# Side-chain changes in a minibinder against a NUMOD4 domain-containing protein

The starting design was an 83-residue minibinder with four helices, set against a NUMOD4 domain-containing protein from Alistipes. All structures and binding outcomes described here were computed, not measured.

Target sequence, possibly one domain of the protein: MKEHNTTEQWKDIQGYEGLYQVSNMGKIRSLRSGIRLINPNNRTHVCLYDQWGKPSYRKVCRIVAETFLPRKRKCNYIYHINQIPCDNRAENLRWATLRECHRTDRERYRRSVRQLKDKSVLRDYVIAVPALRGVRTRVQSQSARMFRNIATAASDTGIPEASIYLCCAGKKPTAGGYKWYPIRKIPREVKVHLSDQIRTWLHDIEFSRLEEINRIRRKNSRWAL

Starting binder: MTPEERREYLIFGIIREIQYKREEAEREGQPGIELDAEDVRDLVPPEVDEDEADDLLEEAFRRAPSITFREAFDRYIDLLLRM

Predicted starting complex, target first:
């Protein structure tokens, strides 16, 4: 009767010698008060306390990879072969290049996130700037406004889409008492005049994208469990 | 946009993400959460050379601790506004 070499191996975690150990099966155990497993929920991070009681939230996959896997030159990234982020068995981990990580079909959720941020979020946004000489009513004396796209602007203002489009194309000076610009093609003089307002709009747009990207990434991590 | 400005735009895009995650983790009771390049490697455009990508990520992680999320995000918006 000969057992194959699938035996769980335990090694000290660098910087936590005598305090914590990691196995080739992705488990972490504390030695501080007897031997106790401390990674029971397949989480991506574990809290380790140094000899002075200072906590550190460490990545399990990195602990396993640095402890058990030889590292090739230029292989700075950790790749889960089965694409399950909490499956941190050494046999499921590989040191990889950035290019190798980008080529996998099993990273479709990561491609989704890249596509969201690779496309210009600003492509369709338009701004309306009151035409000072053309303002005839109190409604038209309002501040500069931003719209997600021309269709939304037309719906909200009652101004024809074609008129707004021609203004954005530089073929018409105003529509409905406003000068209209794509947010990406605002003239320099208008940018200087409205710099705080445009900054506020860009902040709102980009922060919403940042939150959406992170919501997708959190969902991917939980779903993979 | 100059090559130097494009490089800074990419770096601050990464730093804002690092610091967003760190500050969120702190609010959720996990201060000092470890992040590294694989958490944010998808922020680097795939056409960027691997050595340049590693340099961008290394610089972003080196600079991030001294920069709050708000500072990084504001700088990112300044660079975007110049485009």
């Amino acid at each position: 009767m000969k057992e194959h070499n699938t035996t769980e191996q335990w090694k000290d975690i660098q910087g936590y010698e005598g305090l914590y150990q990691v196995s080739n099966m992705g488990k972490i155990r504390s030695l501080r008060s007897g031997i106790r497993l401390i990674n029971p929920n397949n989480r991506t991070h574990v809290c380790l306390y140094d000899q002075w009681g200072k906590p550190s939230y460490r990545k399990v996959c990195r602990i396993v990879a640095e402890t058990f896997l030889p590292r090739k030159r230029k292989c700075n990234y950790i790749y889960h072969i089965n694409q399950i982020p909490c499956d941190n068995r050494a046999e499921n981990l590989r040191w990889a290049t950035l290019r190798e990580c980008h080529r996998t079909d099993r990273e479709r959720y990561r491609r989704s996130v890249r596509q969201l941020k690779d496309k210009s979020v600003l492509r369709d946004y338009v701004i309306a700037v009151p035409a000072l000489r053309g303002v005839r009513t109190r409604v038209q004396s309002q501040s500069a406004r931003m719209f997600r796209n021309i269709a939304t602007a037309a719906s909200d203002t009652g101004i024809p889409e074609a008129s707004i489009y021609l203004c954005c194309a530089g073929k018409k000076p105003t529509a409905g008492g406003y000068k209209w610009y794509p947010i990406r093609k605002i003239p320099r003089e208008v940018k200087v005049h409205l710099s705080d307002q445009i900054r506020t709009w860009l902040h709102d747009i980009e922060f919403s994208r940042l939150e959406e990207i992170n919501r997708i990434r959190r969902k991917n991590s939980r779903w993979a469990l | 946009m100059t090559p130097e400005e494009r490089r800074e735009y990419l770096i601050f895009g990464i730093i804002r993400e690092i610091q967003y995650k760190r500050e969120e983790a702190e609010r959720e009771g996990q201060p000092g959460i470890e992040l590294d390049a694989e958490d944010v490697r998808d922020l680097v455009p795939p056409e960027v050379d691997e050595d340049e990508a590693d340099d961008l990520l290394e610089e972003a992680f080196r600079r991030a601790p001294s920069i709050t999320f708000r500072e990084a995000f504001d700088r990112y918006i300044d660079l975007l506004l110049r485009m």

Binder helices 1 and 4 lay along a helical stretch of the target from I198 to R218, offering both hydrophobic and charged side chains. The loop after helix 1 paired with the target strand at Y57, while acidic binder residues nearby met target R58, K59 and R62. Helices 2 and 3 covered the area around target Y77, L98 and R99. This design was the first reference, and each mutant was made from, and compared with, the reference of the moment.

## The acidic middle segment and its flanking helices

The first mutant changed D to N at position 36, V to E at 40, R to K at 41 and I to A at 77. D36 had formed salt bridges with target K59 and R62, V40 had grazed target R217, and R41 had rested on target L98 and C101. I77 had lain against target R199, L202, H203 and E206. The mutant scored far below the reference and could not be placed reliably. Lost charge pairing and reduced packing were both plausible causes.

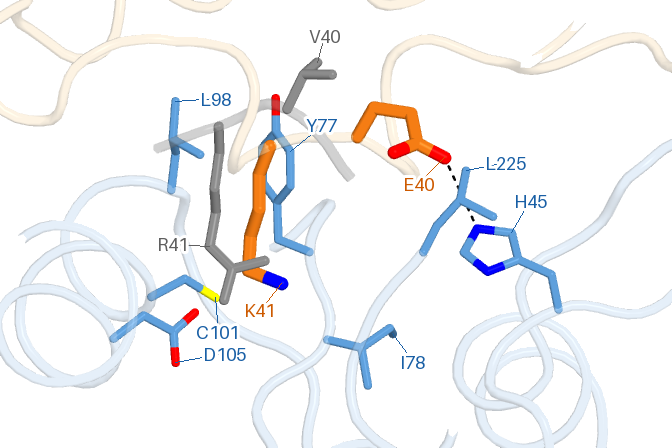
R to K at position 41 and V to E at 40, with old side chains gray, new ones orange, and target residues including Y77, L98 and C101 blue. The close-ups each come from a single predicted structure, whose polar contacts are dashed; the discussion ignores those that don't recur across predictions.

M to L at position 83 altered the binder's terminal residue, which had made no lasting contact. The change was predicted to be harmless but brought no gain, so it was not kept. Leucine only brushed target K191, probably too lightly to matter.

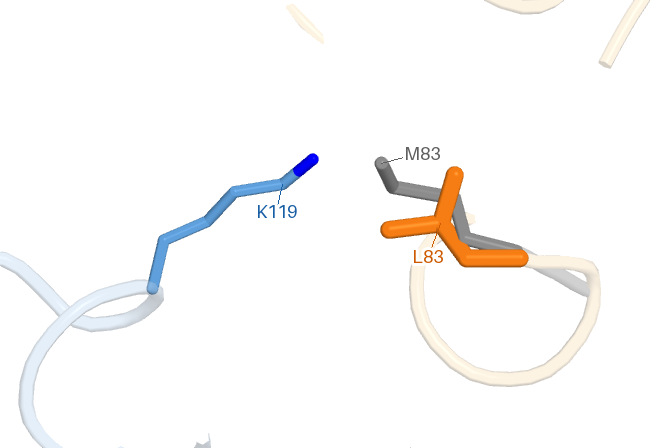
M to L at position 83, shown with target K119.

Next came G to E at position 32 with D to Q at 42. G32 had skimmed target Y57, and D42 had formed a salt bridge with target R217 and a backbone hydrogen bond to target K117. The pair was computed to be strongly unfavorable, leaving the pose uncertain. Glutamine removed a negative charge, and replacing glycine may have restricted the loop's shape.

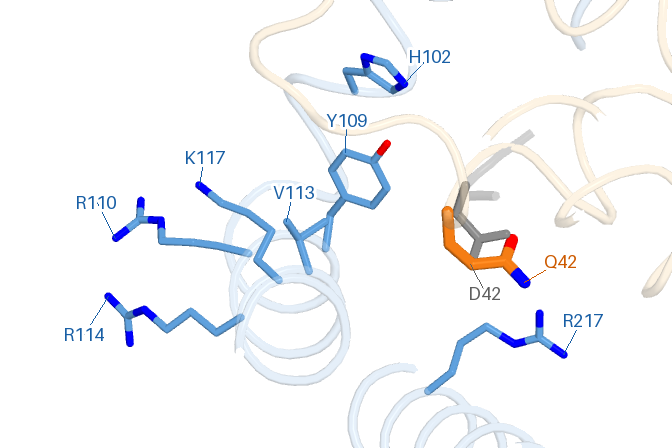
D to Q at position 42, with target V113, K117 and R217.

Another mutant combined R to K at position 16, E to K at 50, F to Y at 73 and L to Y at 81. R16 had paired with target E206, and E50 with target R99 and T97. F73 had covered target H203, E206 and F207, while L81 had met target K191, I198 and L202. This mutant was far inferior by the score, and no dependable pose emerged. Reversing the charge beside target R99 was one suspect, though no change was isolated.

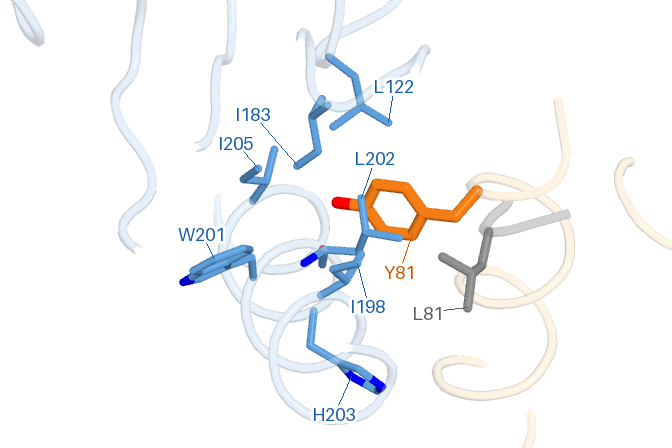
L to Y at position 81, with the mutant laid onto the earlier pose beside target L122, I198 and L202.

E to D at position 34 was tried with Y to H at 76. E34 had made hydrogen bonds along the target strands at H45, Y57 and K59, plus a salt bridge with R58. Binder Y76 had hydrogen-bonded to target E206. The changes were predicted to be very harmful, and the binder's placement became unclear. Aspartate keeps the charge but is one carbon shorter, so reach may have mattered, as may the loss of the tyrosine.

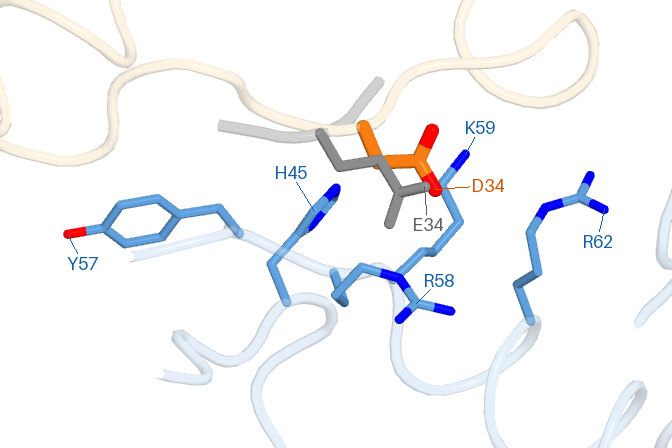
E to D at position 34, with target H45, Y57, R58 and K59.

The following mutant carried K to L at position 21, Q to E at 30, D to L at 42 and F to L at 73. K21 had hydrogen-bonded to target N214, close to the like charge of target R217, the salt-bridge partner of binder D42. Q30 had leaned on target Y57, and F73 on the target helix around E206. It scored far below the reference, without a trustworthy pose. Any relief from removing the lysine's charge was apparently outweighed.

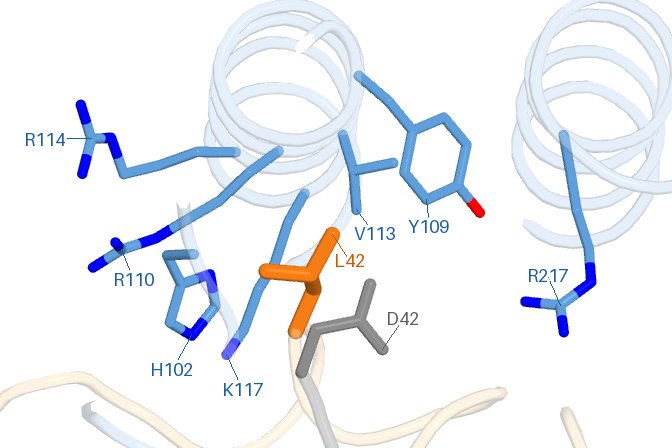
D to L at position 42, with target V113, K117 and R217.

Y to V at position 20 came with G to A at 29, G to F at 32 and L to A at 57. Y20 had rested on target L210 and N214, both glycines had adjoined target Y57, and binder L57 had touched target Y77. The combination was computed to be highly unfavorable and gave no reliable contacts to inspect. Smaller helix side chains may have weakened packing, while larger loop residues may have crowded the target strand.

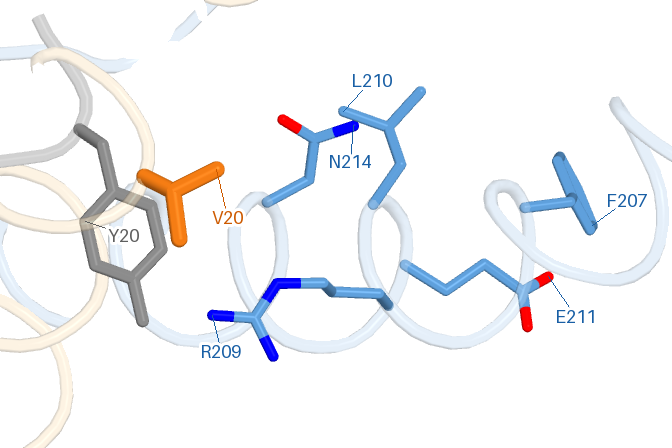
Y to V at position 20, with target F207, L210 and N214.

## Packing along the target helix

I to V at position 77 trimmed a helix 4 side chain that had touched target R199, L202, H203 and E206. The mutant was inferior by the score. Valine kept only L202 of those partners, and the pose shifted, breaking contacts from binder E17, D42 and F73 to target N214, R217 and F207, respectively. Isoleucine's extra methyl group seemed to help seat the whole binder.

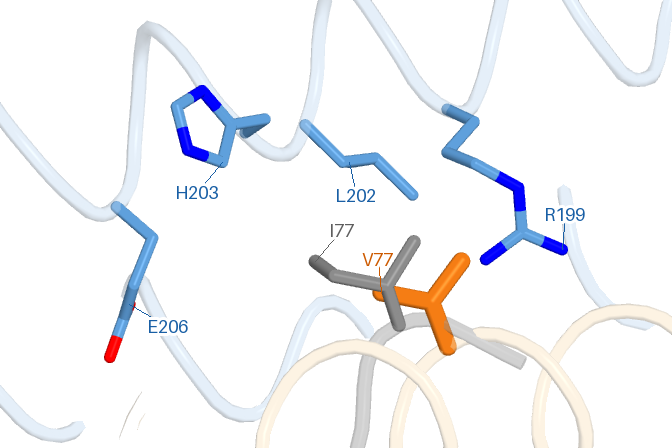
I to V at position 77, with target R199, L202, H203 and E206.

Y to E at position 20 replaced the ring that had lain on target L210 and N214. This was predicted to be harmful, and the pose was unresolved. A charged carboxylate was probably a poor substitute for an aromatic surface against the target's leucine.

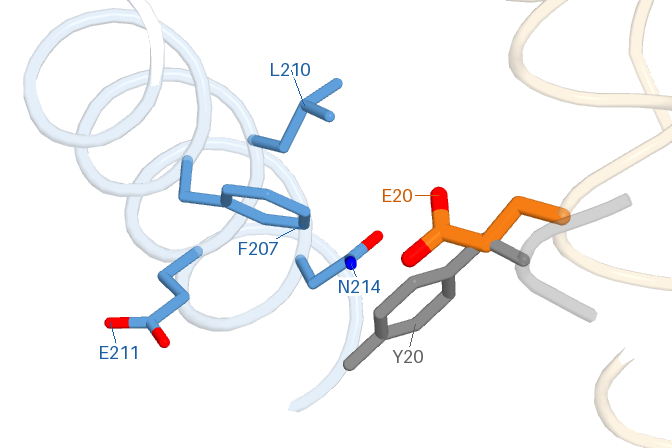
Y to E at position 20, with target L210, E211 and N214.

## Helix 2 and its neighbors

R to Y at position 41 exchanged an arginine that had touched target L98 and C101 near the positive charge of target R110. The mutant scored about level with the reference and was set aside. Tyrosine contacted target L98 and H102 and hydrogen-bonded to the latter, perhaps merely making up for what arginine had supplied.

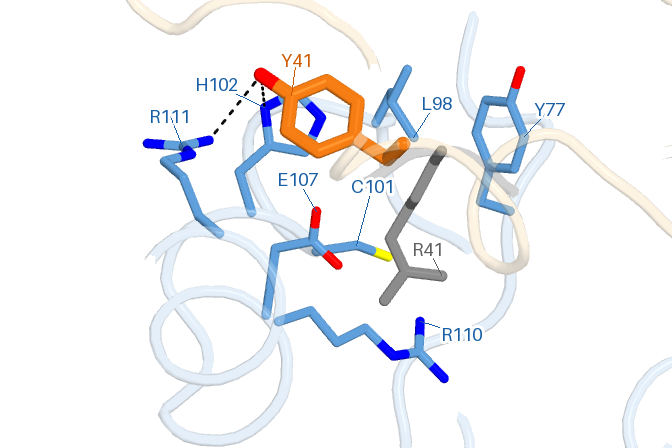
R to Y at position 41, with target L98, C101, H102 and R110.

Y to T at position 20 was paired with D to N at 42, affecting the ring on target L210 and N214 and the salt bridge to target R217. The result fell far below the reference by the score, with no well-defined pose. Loss of the ring, the charge or both could have been responsible.

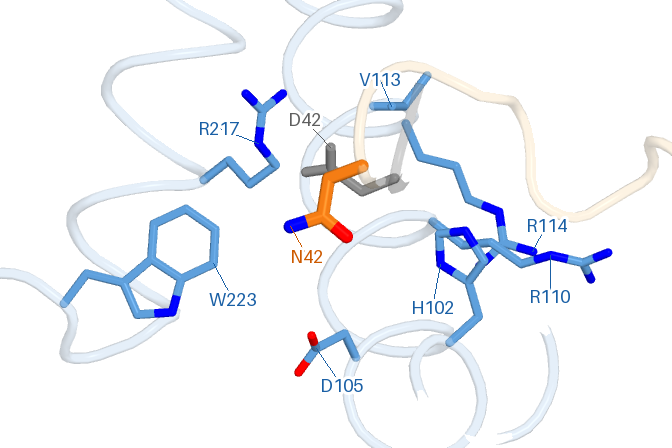
D to N at position 42, with target R110, R114 and R217.

A to H at position 37 accompanied R to Q at 41. A37 had sat against target Y77, and R41 against target L98 and C101. The pair was predicted to be helpful and became the reference. Histidine stayed on target Y77, while glutamine met target L98 and H102. The histidine ring may have given the tyrosine more surface, and glutamine may have eased repulsion from target R110. Yet neutral tyrosine at 41 had brought no gain, so charge removal alone was an incomplete explanation.

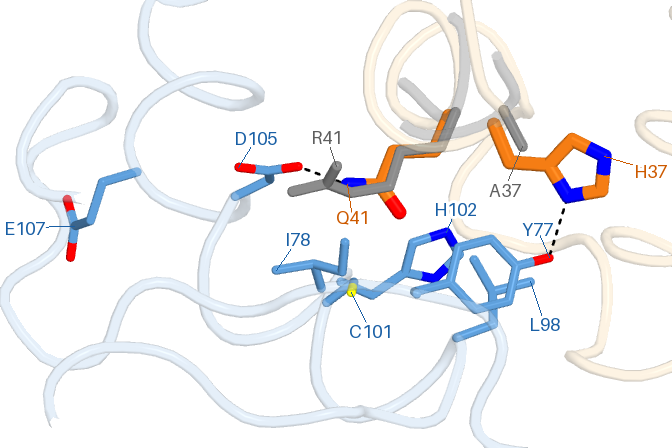
A to H at position 37 and R to Q at 41, with target Y77, L98 and H102.

## Helix 1 and the binder's C-terminal end

On that background came Y to F at position 20, E to H at 28, L to F at 81 and M to L at 83. Y20 had contacted target L210 and N214, and E28 had lacked a steady partner. L81 had met target I198, L202 and, through its backbone, K191, which M83 had only grazed. The mutant scored above the reference and replaced it.

F20 now lay against target F207, L210 and E211, and H28 against target R218. F81 reached target L122, R123, I183, R184 and L202, while L83 settled on target K191 and I198. Binder R27 gained a salt bridge to target E211, although E17 and K21 lost hydrogen bonds to target N214, and E17 its salt bridge to target R217. Broader hydrophobic packing plausibly outweighed these losses. No single change could be credited, and L83 alone had earlier made little difference.

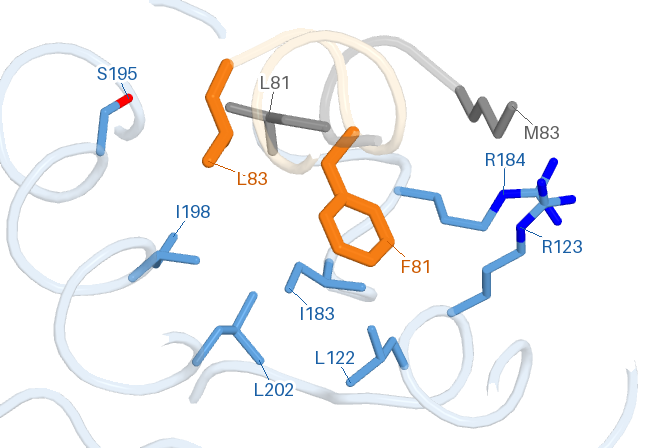
L to F at position 81 and M to L at 83, with the old binder laid onto the new pose near target L122, I183, I198 and L202.

E to P at position 24 changed a helix 1 residue that had touched target N214 and formed a salt bridge with target R218. It was computed to be unfavorable and was dropped. The binder shifted, leaving proline in faint contact with target K54. New contacts appeared elsewhere, but binder R27 lost its bridge to target E211 and H28 left target R218. Proline cannot pair with arginine or donate a helical hydrogen bond, and either deficit could have contributed.

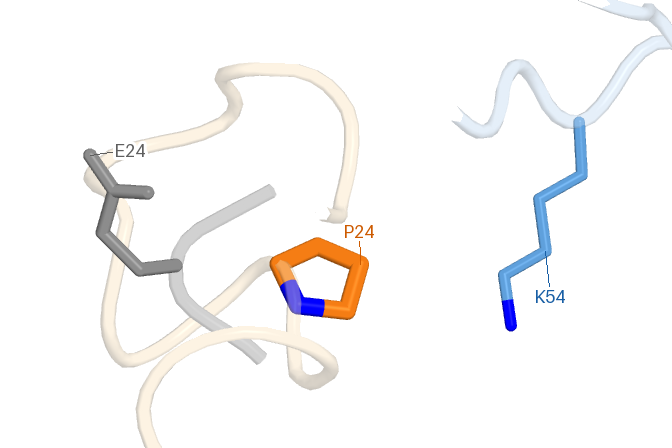
E to P at position 24, with target K54 and the old binder laid onto the new pose.

E to M at position 17 replaced a glutamate that by then only skimmed target L210. Superior by the score, this mutant became the reference. Methionine packed against that leucine, which likely suited a flexible nonpolar chain better than a charge. Farther away, binder Q41, D49 and E50 gained contacts with target Y77, R99 and L98, respectively.

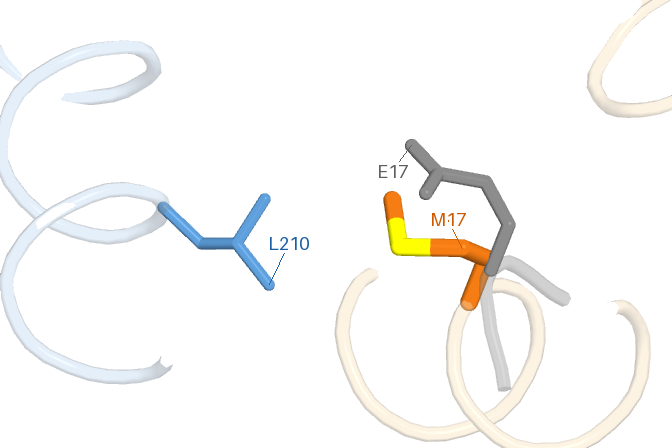
E to M at position 17, with target L210.

## The patch around target Y77 and H102

Q to Y at position 41 altered a glutamine that now rested on target Y77. The mutant scored below the reference, so glutamine stayed. Tyrosine touched target Y77, L98 and H102 and hydrogen-bonded to H102, as did binder E38. Meanwhile, binder E50 lost its hold on that histidine, and Q30 its hydrogen bond to target R218. Competition for the histidine might explain why tyrosine cost something here after being neutral against the starting design, but the contacts did not settle this.

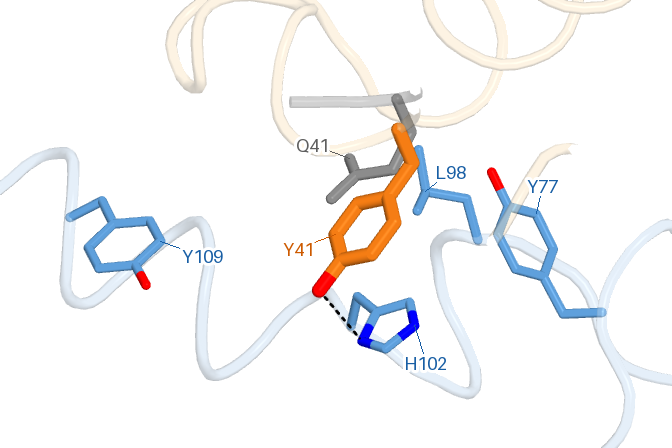
Q to Y at position 41, with target Y77, L98 and H102.

## What the target wants from a binder

The best design was the mutant that introduced M17. It also carried F20, H28, H37, Q41, F81 and L83, scored far above the start, and had a confidently predicted interface.

Final binder: MTPEERREYLIFGIIRMIQFKREEAERHGQPGIELDHEDVQDLVPPEVDEDEADDLLEEAFRRAPSITFREAFDRYIDLLFRL

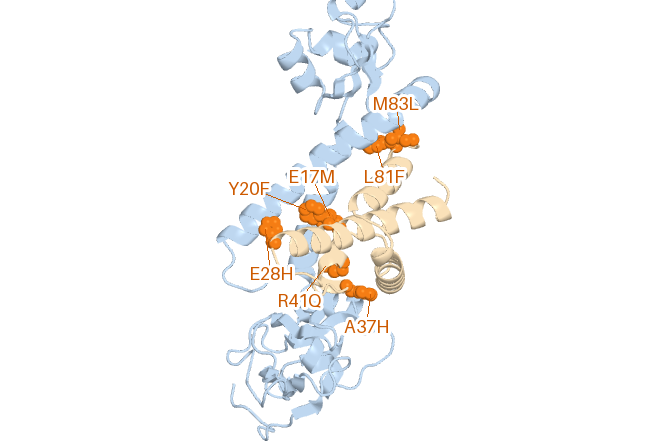
The whole final complex, with the target pale blue, the binder pale orange and side chains that differ from the start as orange spheres.

The predictions favored broad nonpolar coverage of the target's helical face. Binder M17, F20 and F69 gathered around target L210, while F73, I77 and F81 met target L202, and L83 met target I198. Position 20 fared best with an aromatic ring, and position 77 with isoleucine over valine.

They also favored keeping acids opposite the target's basic residues: binder E24 at target R217 and R218, binder E34, D36 and D39 around target R58, K59 and R62, and binder E50 at target R99. Binder G29 and G32 offered backbone hydrogen bonds at target Y57, and the H37 and Q41 pair suited target Y77.

Single changes argued against glutamate at 20, proline at 24, valine at 77 and tyrosine in place of glutamine at 41. The case against replacing the loop glycines or central acids was less direct, since those changes always came with others. Every mutant altering D42 scored far lower, for instance, yet that residue was not among the final interface contacts.